# Substitutions in a nanobody against Spirochaetaceae LolA

The site on this target, the outer membrane lipoprotein carrier protein LolA from Spirochaetaceae, mixes valines and a tyrosine with acidic and basic side chains across strands and loops. A binder has to cover the nonpolar patches while leaving neighbouring charges with a partner or access to water. All structures and binding effects here come from computation, not measurement.

Target sequence: MVKRLTAAWVCVLWVTGGLVGQEVLTAQQFFEQVAQRYAQIKDYVADITITTPQSVMRGTLFYKRPGKLRIDFSEPEDQVLVSTGEELLIYVPSERVVLQQSLSGSGLQLATGEGLALLRRNYSIAYLEGPGYVSLDPEELVAAGKGSPEPVVKLNLTWRSTRVGFRQIIMSVGQDGYMRRLKGVTVDYQEVTFDFVNIRVNQNLPDARFEYDSPPSANVYYNFLFNPES

Starting nanobody: QVQLVESGGGLVQAGGSLRLSCAASGRTSGIIAVGWFRQAPGKERDIVAAINLRSGSIYYADSVKGRFTISRDNAKNTVYLQMNSLKPEDTAVYYCNAFYREDGSDELADSWGQGTQVTVSS

A model of the two together, with the target as the first chain:
Amino acid sequence: MVKRLTAAWVCVLWVTGGLVGQEVLTAQQFFEQVAQRYAQIKDYVADITITTPQSVMRGTLFYKRPGKLRIDFSEPEDQVLVSTGEELLIYVPSERVVLQQSLSGSGLQLATGEGLALLRRNYSIAYLEGPGYVSLDPEELVAAGKGSPEPVVKLNLTWRSTRVGFRQIIMSVGQDGYMRRLKGVTVDYQEVTFDFVNIRVNQNLPDARFEYDSPPSANVYYNFLFNPES
Amino acid sequence: QVQLVESGGGLVQAGGSLRLSCAASGRTSGIIAVGWFRQAPGKERDIVAAINLRSGSIYYADSVKGRFTISRDNAKNTVYLQMNSLKPEDTAVYYCNAFYREDGSDELADSWGQGTQVTVSS
Repeated sequence: MVKRLTAAWVCVLWVTGGLVGQEVLTAQQFFEQVAQRYAQIKDYVADITITTPQSVMRGTLFYKRPGKLRIDFSEPEDQVLVSTGEELLIYVPSERVVLQQSLSGSGLQLATGEGLALLRRNYSIAYLEGPGYVSLDPEELVAAGKGSPEPVVKLNLTWRSTRVGFRQIIMSVGQDGYMRRLKGVTVDYQEVTFDFVNIRVNQNLPDARFEYDSPPSANVYYNFLFNPES
Repeated sequence: QVQLVESGGGLVQAGGSLRLSCAASGRTSGIIAVGWFRQAPGKERDIVAAINLRSGSIYYADSVKGRFTISRDNAKNTVYLQMNSLKPEDTAVYYCNAFYREDGSDELADSWGQGTQVTVSS
């Protein structure tokens, strides 16, 4: 009895100490590790899902440092998004148009080393559900087959200043140390969710992948979203 | 330019309900969206729920989904937050925010109410 109580006390200390062999990072320190990991990436490929209140879009995301982004959408089909760091080009086949927009104020670079630096400067960073791994989606959604149980650490990024693109971002980081999800609330309170799966880093992507020639039959509209000079 | 007045806060037992109101006045024609935030002692001011008045899109924080409902009455320039199944963790000062375009410019701004205390006793 006494020896078992002594062993139980030692086990309780070991369990309550929970930190033997691993440091408990502050949210800022954990974020810095993620940012350092992304700063080492020259390029990457991932499957991306973008969810808004109006739509779900799916595709393959290509990134190359600095600032080159491309998404080949499978849903909607044939839609292509390209950024070269200064401009955003979206082909919209259902409308037979190309949209050209200044990249300023887009959220697409948040999953990059430059984007993480912007987040650190402009957001207060805290753990959402503590420093441990938790299920990406709620258990009821997972049980219904509508969510992922993937273990993630969730960071809550809250707006430190005005005029940055999202008021709040929940960043979910997988066990591989890469972003699995960014869920953002825009300044006008629309929820946008970016899901990243099957990330493959440093694939030596050619610059030519980030070039897009619009079809000759497409109408091109410039500054469709906003005029950057106003 | 936009003034907001929250009301409806108070003390309630766990499991109870409250309805918060956010009445907007002043230059309300430029309001794009209205949000409810809360701030517990020692914590950041976090989004609870919001409605985009142009698109009709509604946002809920995961911690309140299924328990809280945001709605609007455009005739009264008022946004409501119905809070059901309240928990002690919901205890906070609740703030209303209006996101709007300033008259005569392309500038966007926020206006905040004074806040209303919600206390949920166990």

Numbering runs sequentially along each chain, not by an antibody scheme. Every substitution is in the binder. Each variant is compared with the reference, the best design so far, and is discarded unless it becomes the new reference.

## S to Y at position 57, N to K at position 97

Predicted affinity falls sharply. In the reference, CDR2 residue S57 rests against target P53, and CDR3 residue N97 hydrogen bonds to target Y189. Both replacements are bulkier and lysine adds a charge, but the variant cannot be placed reliably, and either could be responsible.

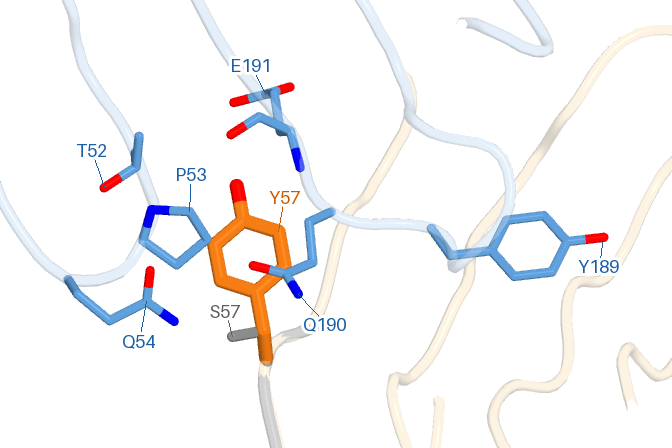
S to Y at position 57, overlaid on the reference pose near target P53 and Q54, with the old side chain gray, the new one orange and target residues blue. In every panel, a dashed line is a polar contact in that particular model; the text goes by what most predictions agree on, which may be fewer bonds.

## A to I at position 50

The predicted loss is large. A50 in CDR2 packs against target Y189. No dependable pose emerges with isoleucine, which suggests too little room for a branched side chain beside the ring.

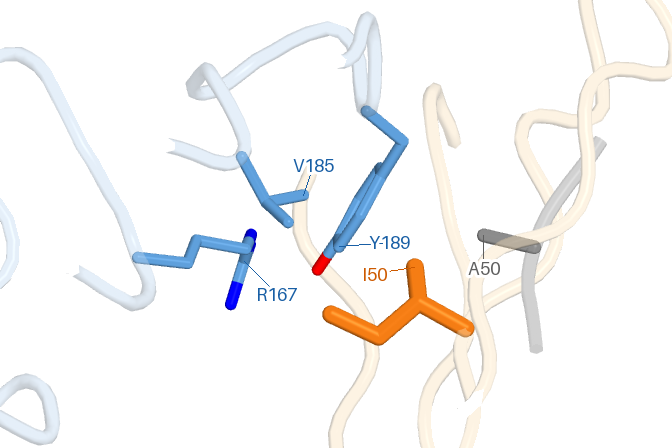
A to I at position 50, with target R167, V185 and Y189.

## A to V at position 50, F to Q at position 99

Predicted binding is much weaker, and the binding geometry is uncertain. Valine again adds branching beside target Y189, while glutamine puts a polar amide where CDR3 residue F99 covers target V187 and D188. Crowding and lost nonpolar contact are both plausible.

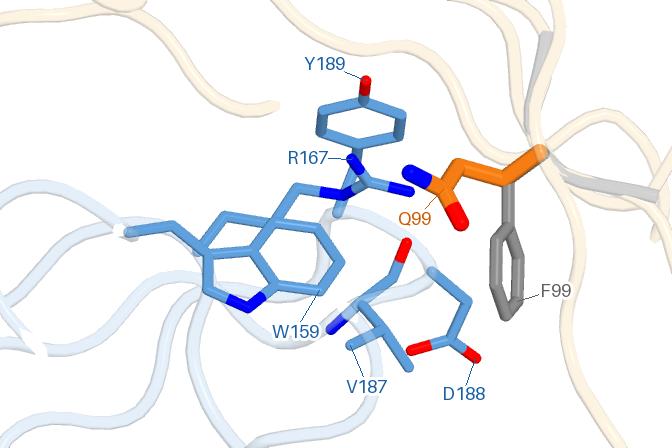
F to Q at position 99, overlaid on the reference pose near target V187, D188 and Y189.

## F to I at position 99, D to L at position 106

Predicted affinity is lower. Isoleucine changes the shape presented to target V187 and D188, and leucine removes a CDR3 charge that only grazes target S230. The pose is unresolved, and the two effects cannot be separated.

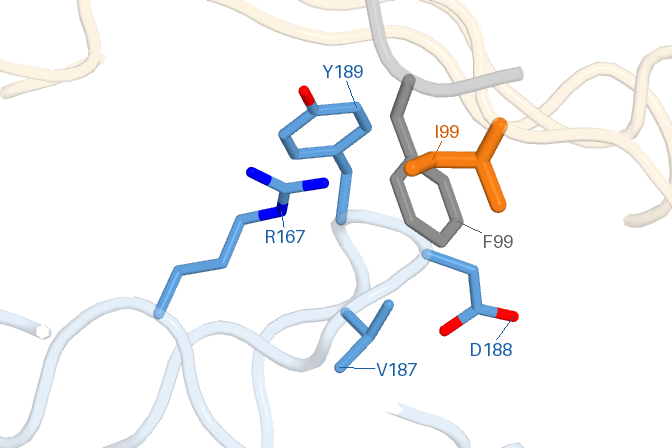
F to I at position 99, with target R167, V187 and D188.

## N to D at position 52, L to V at position 108

This pair brings a large predicted loss and no trustworthy pose. N52 in CDR2 hydrogen bonds to both the backbone and side chain of target D188, so aspartate would remove a donor and set acid against acid. CDR3 residue L108 binds target R163 through its backbone, which valine could in principle still do. Repulsion is a reasonable but untested explanation.

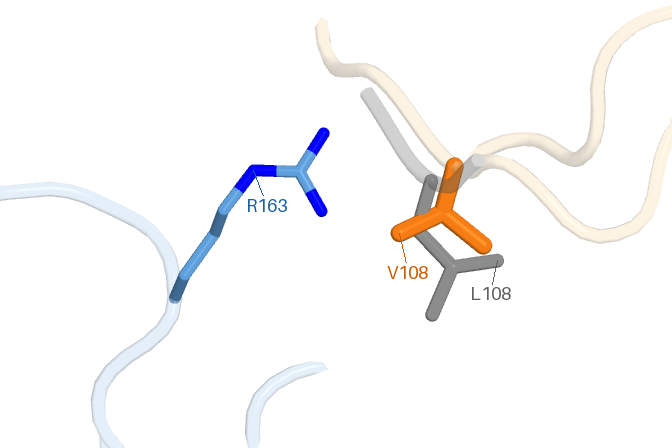
L to V at position 108, overlaid on the reference pose near target R163.

## I to Y at position 32

Predicted affinity drops steeply. I32 in CDR1 only brushes target D188. The aromatic ring may disturb the loop, but the variant's placement is too uncertain to tell.

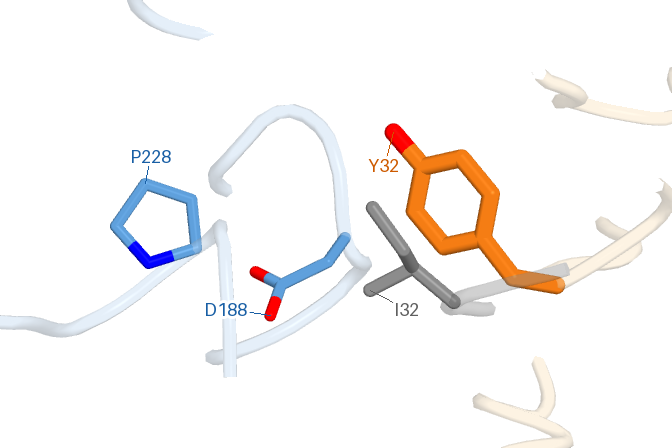
I to Y at position 32, with target D188 and P228.

## A to S at position 33, L to A at position 108

Predicted binding is far weaker, with no settled pose. Serine adds a hydroxyl where CDR1 residue A33 packs against target D188 and Y189, and alanine shortens the residue whose backbone meets target R163. Either change might matter.

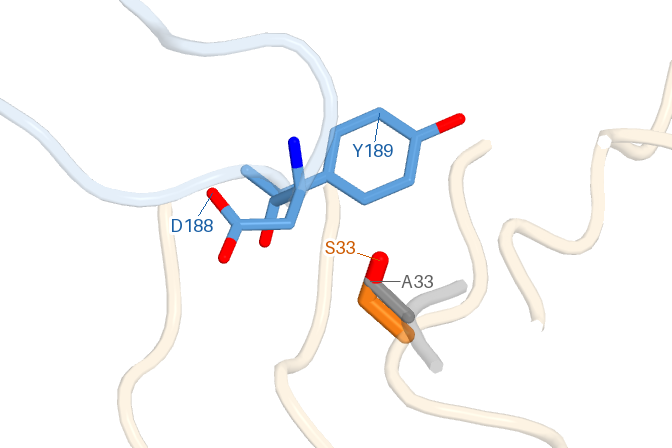
A to S at position 33, with target D188 and Y189.

## I to R at position 32

Predicted affinity falls. Arginine might be expected to pair with nearby target D188, but no reliable pose supports that. Together with the tyrosine result, this suggests that the position takes larger polar side chains poorly.

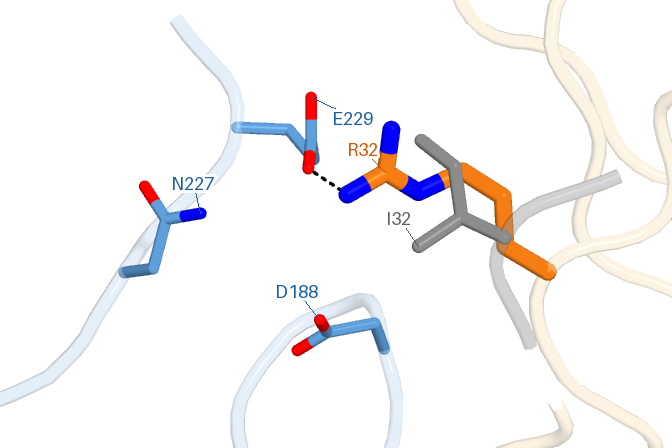
I to R at position 32, with target D188, N227 and E229.

## S to F at position 55, Y to G at position 59

These CDR2 substitutions give a large predicted loss. S55 lies just within reach of target Q54 and Q190, whereas Y59 lies against target V185 and E191. Glycine deletes that packing surface, although the added phenylalanine could also be to blame, and the pose is undetermined.

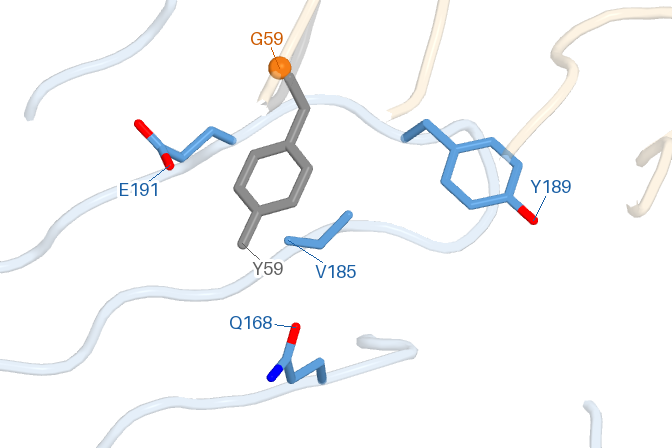
Y to G at position 59, overlaid on the reference pose near target V185 and E191.

## A to E at position 109

Predicted affinity rises, and E109 enters the reference. Neither alanine nor glutamate at this CDR3 position keeps a steady contact with the target, so contacts do not explain the gain. An effect on loop conformation is possible.

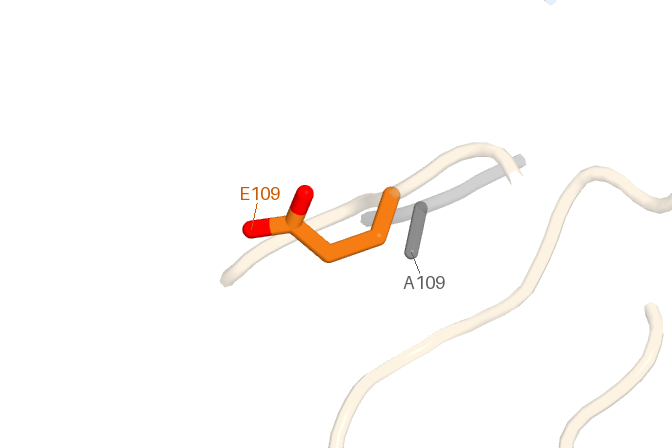
A to E at position 109, with no target residue close enough to draw.

## Y to H at position 59

Predicted binding is weaker. Histidine still packs against target V185, but meets target E191 with a hydrogen bond in place of tyrosine's packing. The larger ring's coverage appears to be worth more than that bond.

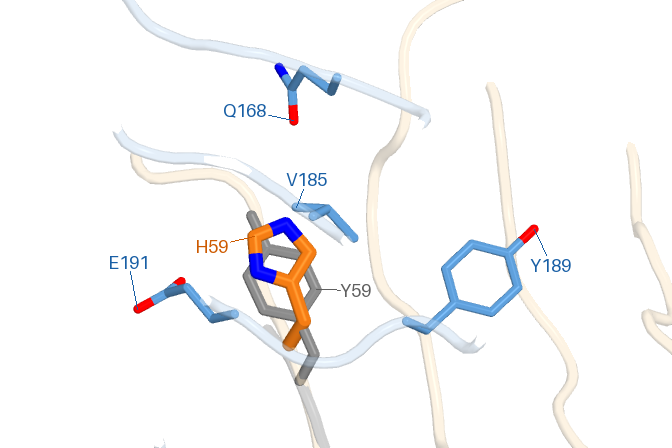
Y to H at position 59, with target V185 and E191.

## F to M at position 99

Predicted affinity is much lower, and the complex has no well-defined arrangement. Methionine is nonpolar but more flexible than phenylalanine, so hydrophobicity alone seems insufficient against target V187 and D188.

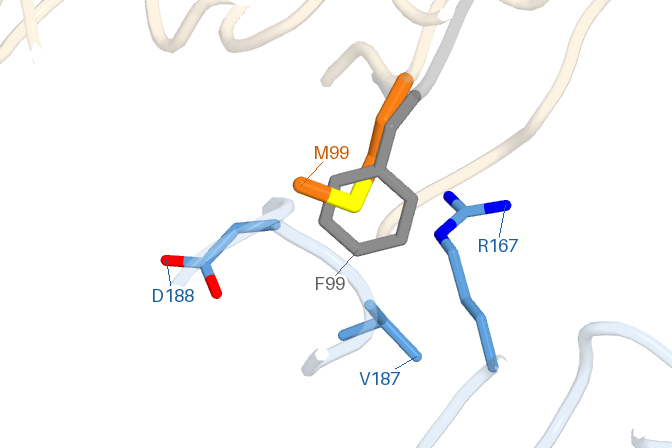
F to M at position 99, with target R167, V187 and D188.

## G to N at position 35

A large predicted loss follows. G35 in CDR1 makes only glancing contact with target Y189. Asparagine may take space that the ring needs, though no reliable pose confirms a clash.

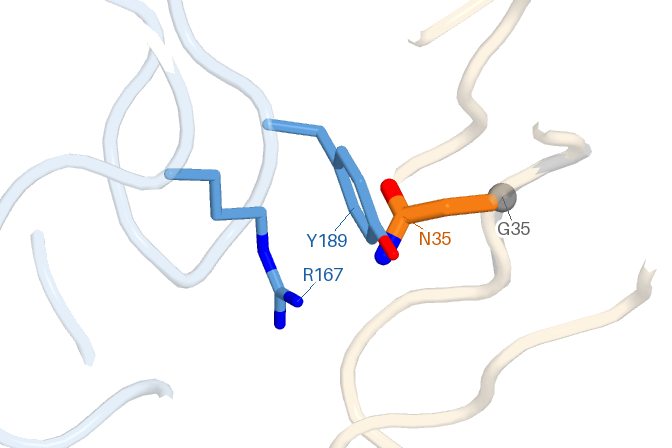
G to N at position 35, overlaid on the reference pose near target R167 and Y189.

## G to I at position 35, Y to V at position 59

Predicted affinity falls a long way, leaving the pose in doubt. Isoleucine adds bulk near target Y189, and valine removes the ring covering target V185 and E191. Both fit earlier predicted losses at these positions, but their shares are unknown.

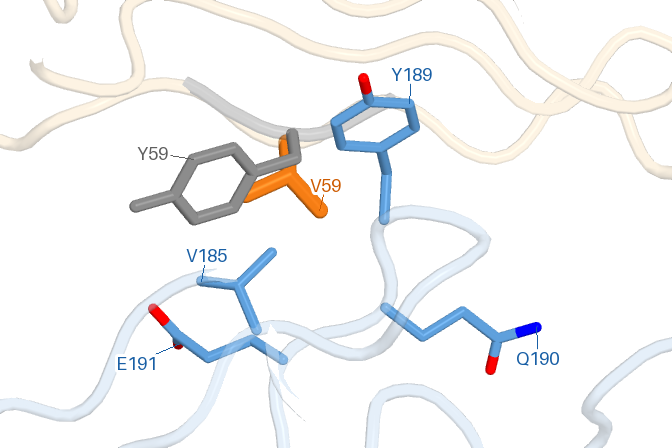
Y to V at position 59, overlaid on the reference pose near target V185 and E191.

## F to L at position 99, L to K at position 108

Predicted binding is much stronger, and both substitutions join the reference. L99 keeps phenylalanine's packing against target V187 and D188. L108 has no steady target contact in the E109 background, whereas K108 forms a salt bridge with target D188. Charge pairing probably helps, but this variant cannot divide the credit.

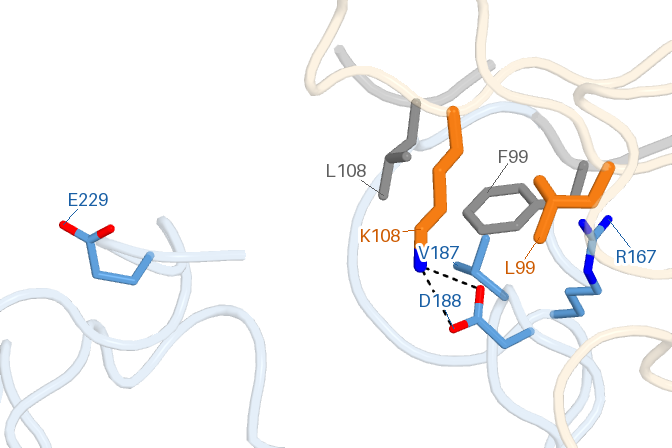
F to L at position 99 and L to K at position 108, with target V187, D188 and E229.

## L to F at position 99

Predicted affinity is lower with this reversal. Phenylalanine still packs against target V187 and D188, but the salt bridge from binder K108 disappears. Leucine therefore contributes in this background, perhaps by leaving lysine room to reach the carboxylate.

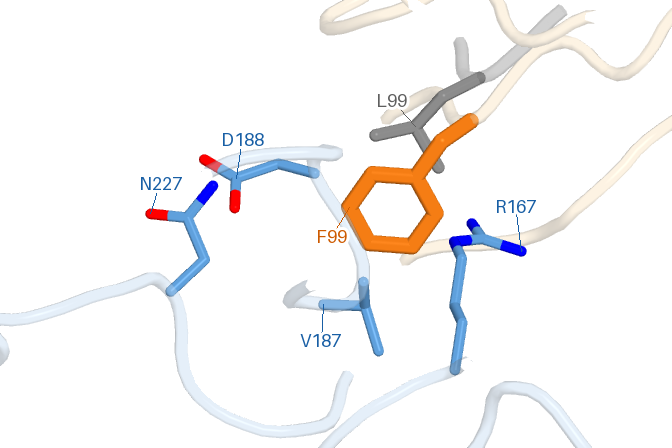
L to F at position 99, with target R167, V187 and D188.

## A to G at position 33, S to T at position 57

The result is a predicted gain, and this variant becomes the reference. G33 only skims target Y189, where alanine packs against it. T57 packs against target P53, a contact serine no longer holds steadily by this stage. Elsewhere, binder I32 gains packing with target D188 and binder N52 with target Q190, while binder I47 loses it with target Y189. The interface seems to resettle, and neither substitution can be credited alone.

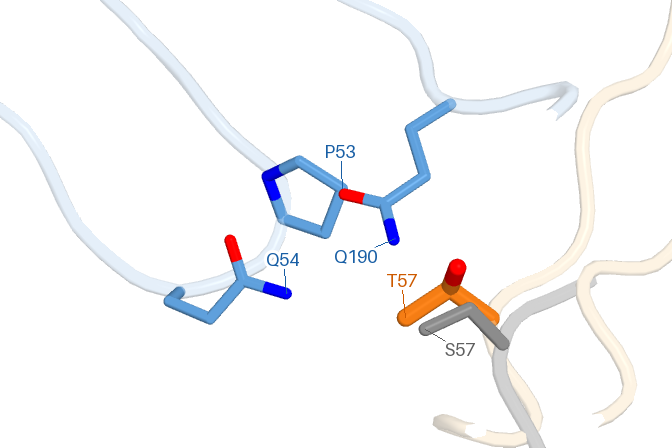
S to T at position 57, with target P53, Q54 and Q190.

## The final design

The best design overall carries G33, T57, L99, K108 and E109. Its predicted binding is much stronger than that of the start, and its interface is modelled with confidence.

Final nanobody: QVQLVESGGGLVQAGGSLRLSCAASGRTSGIIGVGWFRQAPGKERDIVAAINLRSGTIYYADSVKGRFTISRDNAKNTVYLQMNSLKPEDTAVYYCNALYREDGSDEKEDSWGQGTQVTVSS

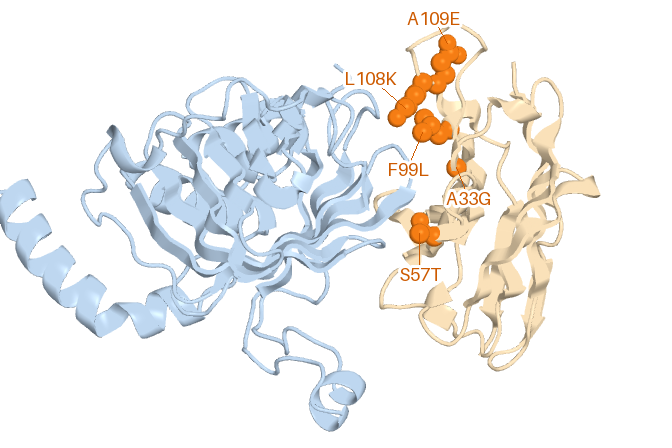
The final complex, with the target pale blue, the binder pale orange and side chains that differ from the start as orange spheres.

## What this target wants from a binder

The predictions favor a close fit around target V187, D188 and Y189. Binder F37 and A50 pack against Y189 and binder N97 hydrogen bonds to it, with small residues at positions 33, 35 and 50 apparently leaving it room. Target D188 takes a backbone hydrogen bond from binder N52, packing from binder I32 and a salt bridge from binder K108. With that lysine present, leucine is preferred to phenylalanine at position 99, over target V187.

Further out, the predictions favor tyrosine at position 59 against target V185 and E191, threonine at 57 against target P53 (tested only with G33), and glutamate at 109, for unclear reasons. Binder D110 pairs with target R167, and framework residues E44, D46 and I47 meet target S124, N156 and Q168 respectively, although no variant tests these contacts.

The modelled outcomes argue against added bulk at positions 35 and 50, tyrosine or arginine at 32, methionine at 99 and a smaller side chain at 59. With less certainty, they also discourage an acid at 52, facing target D188.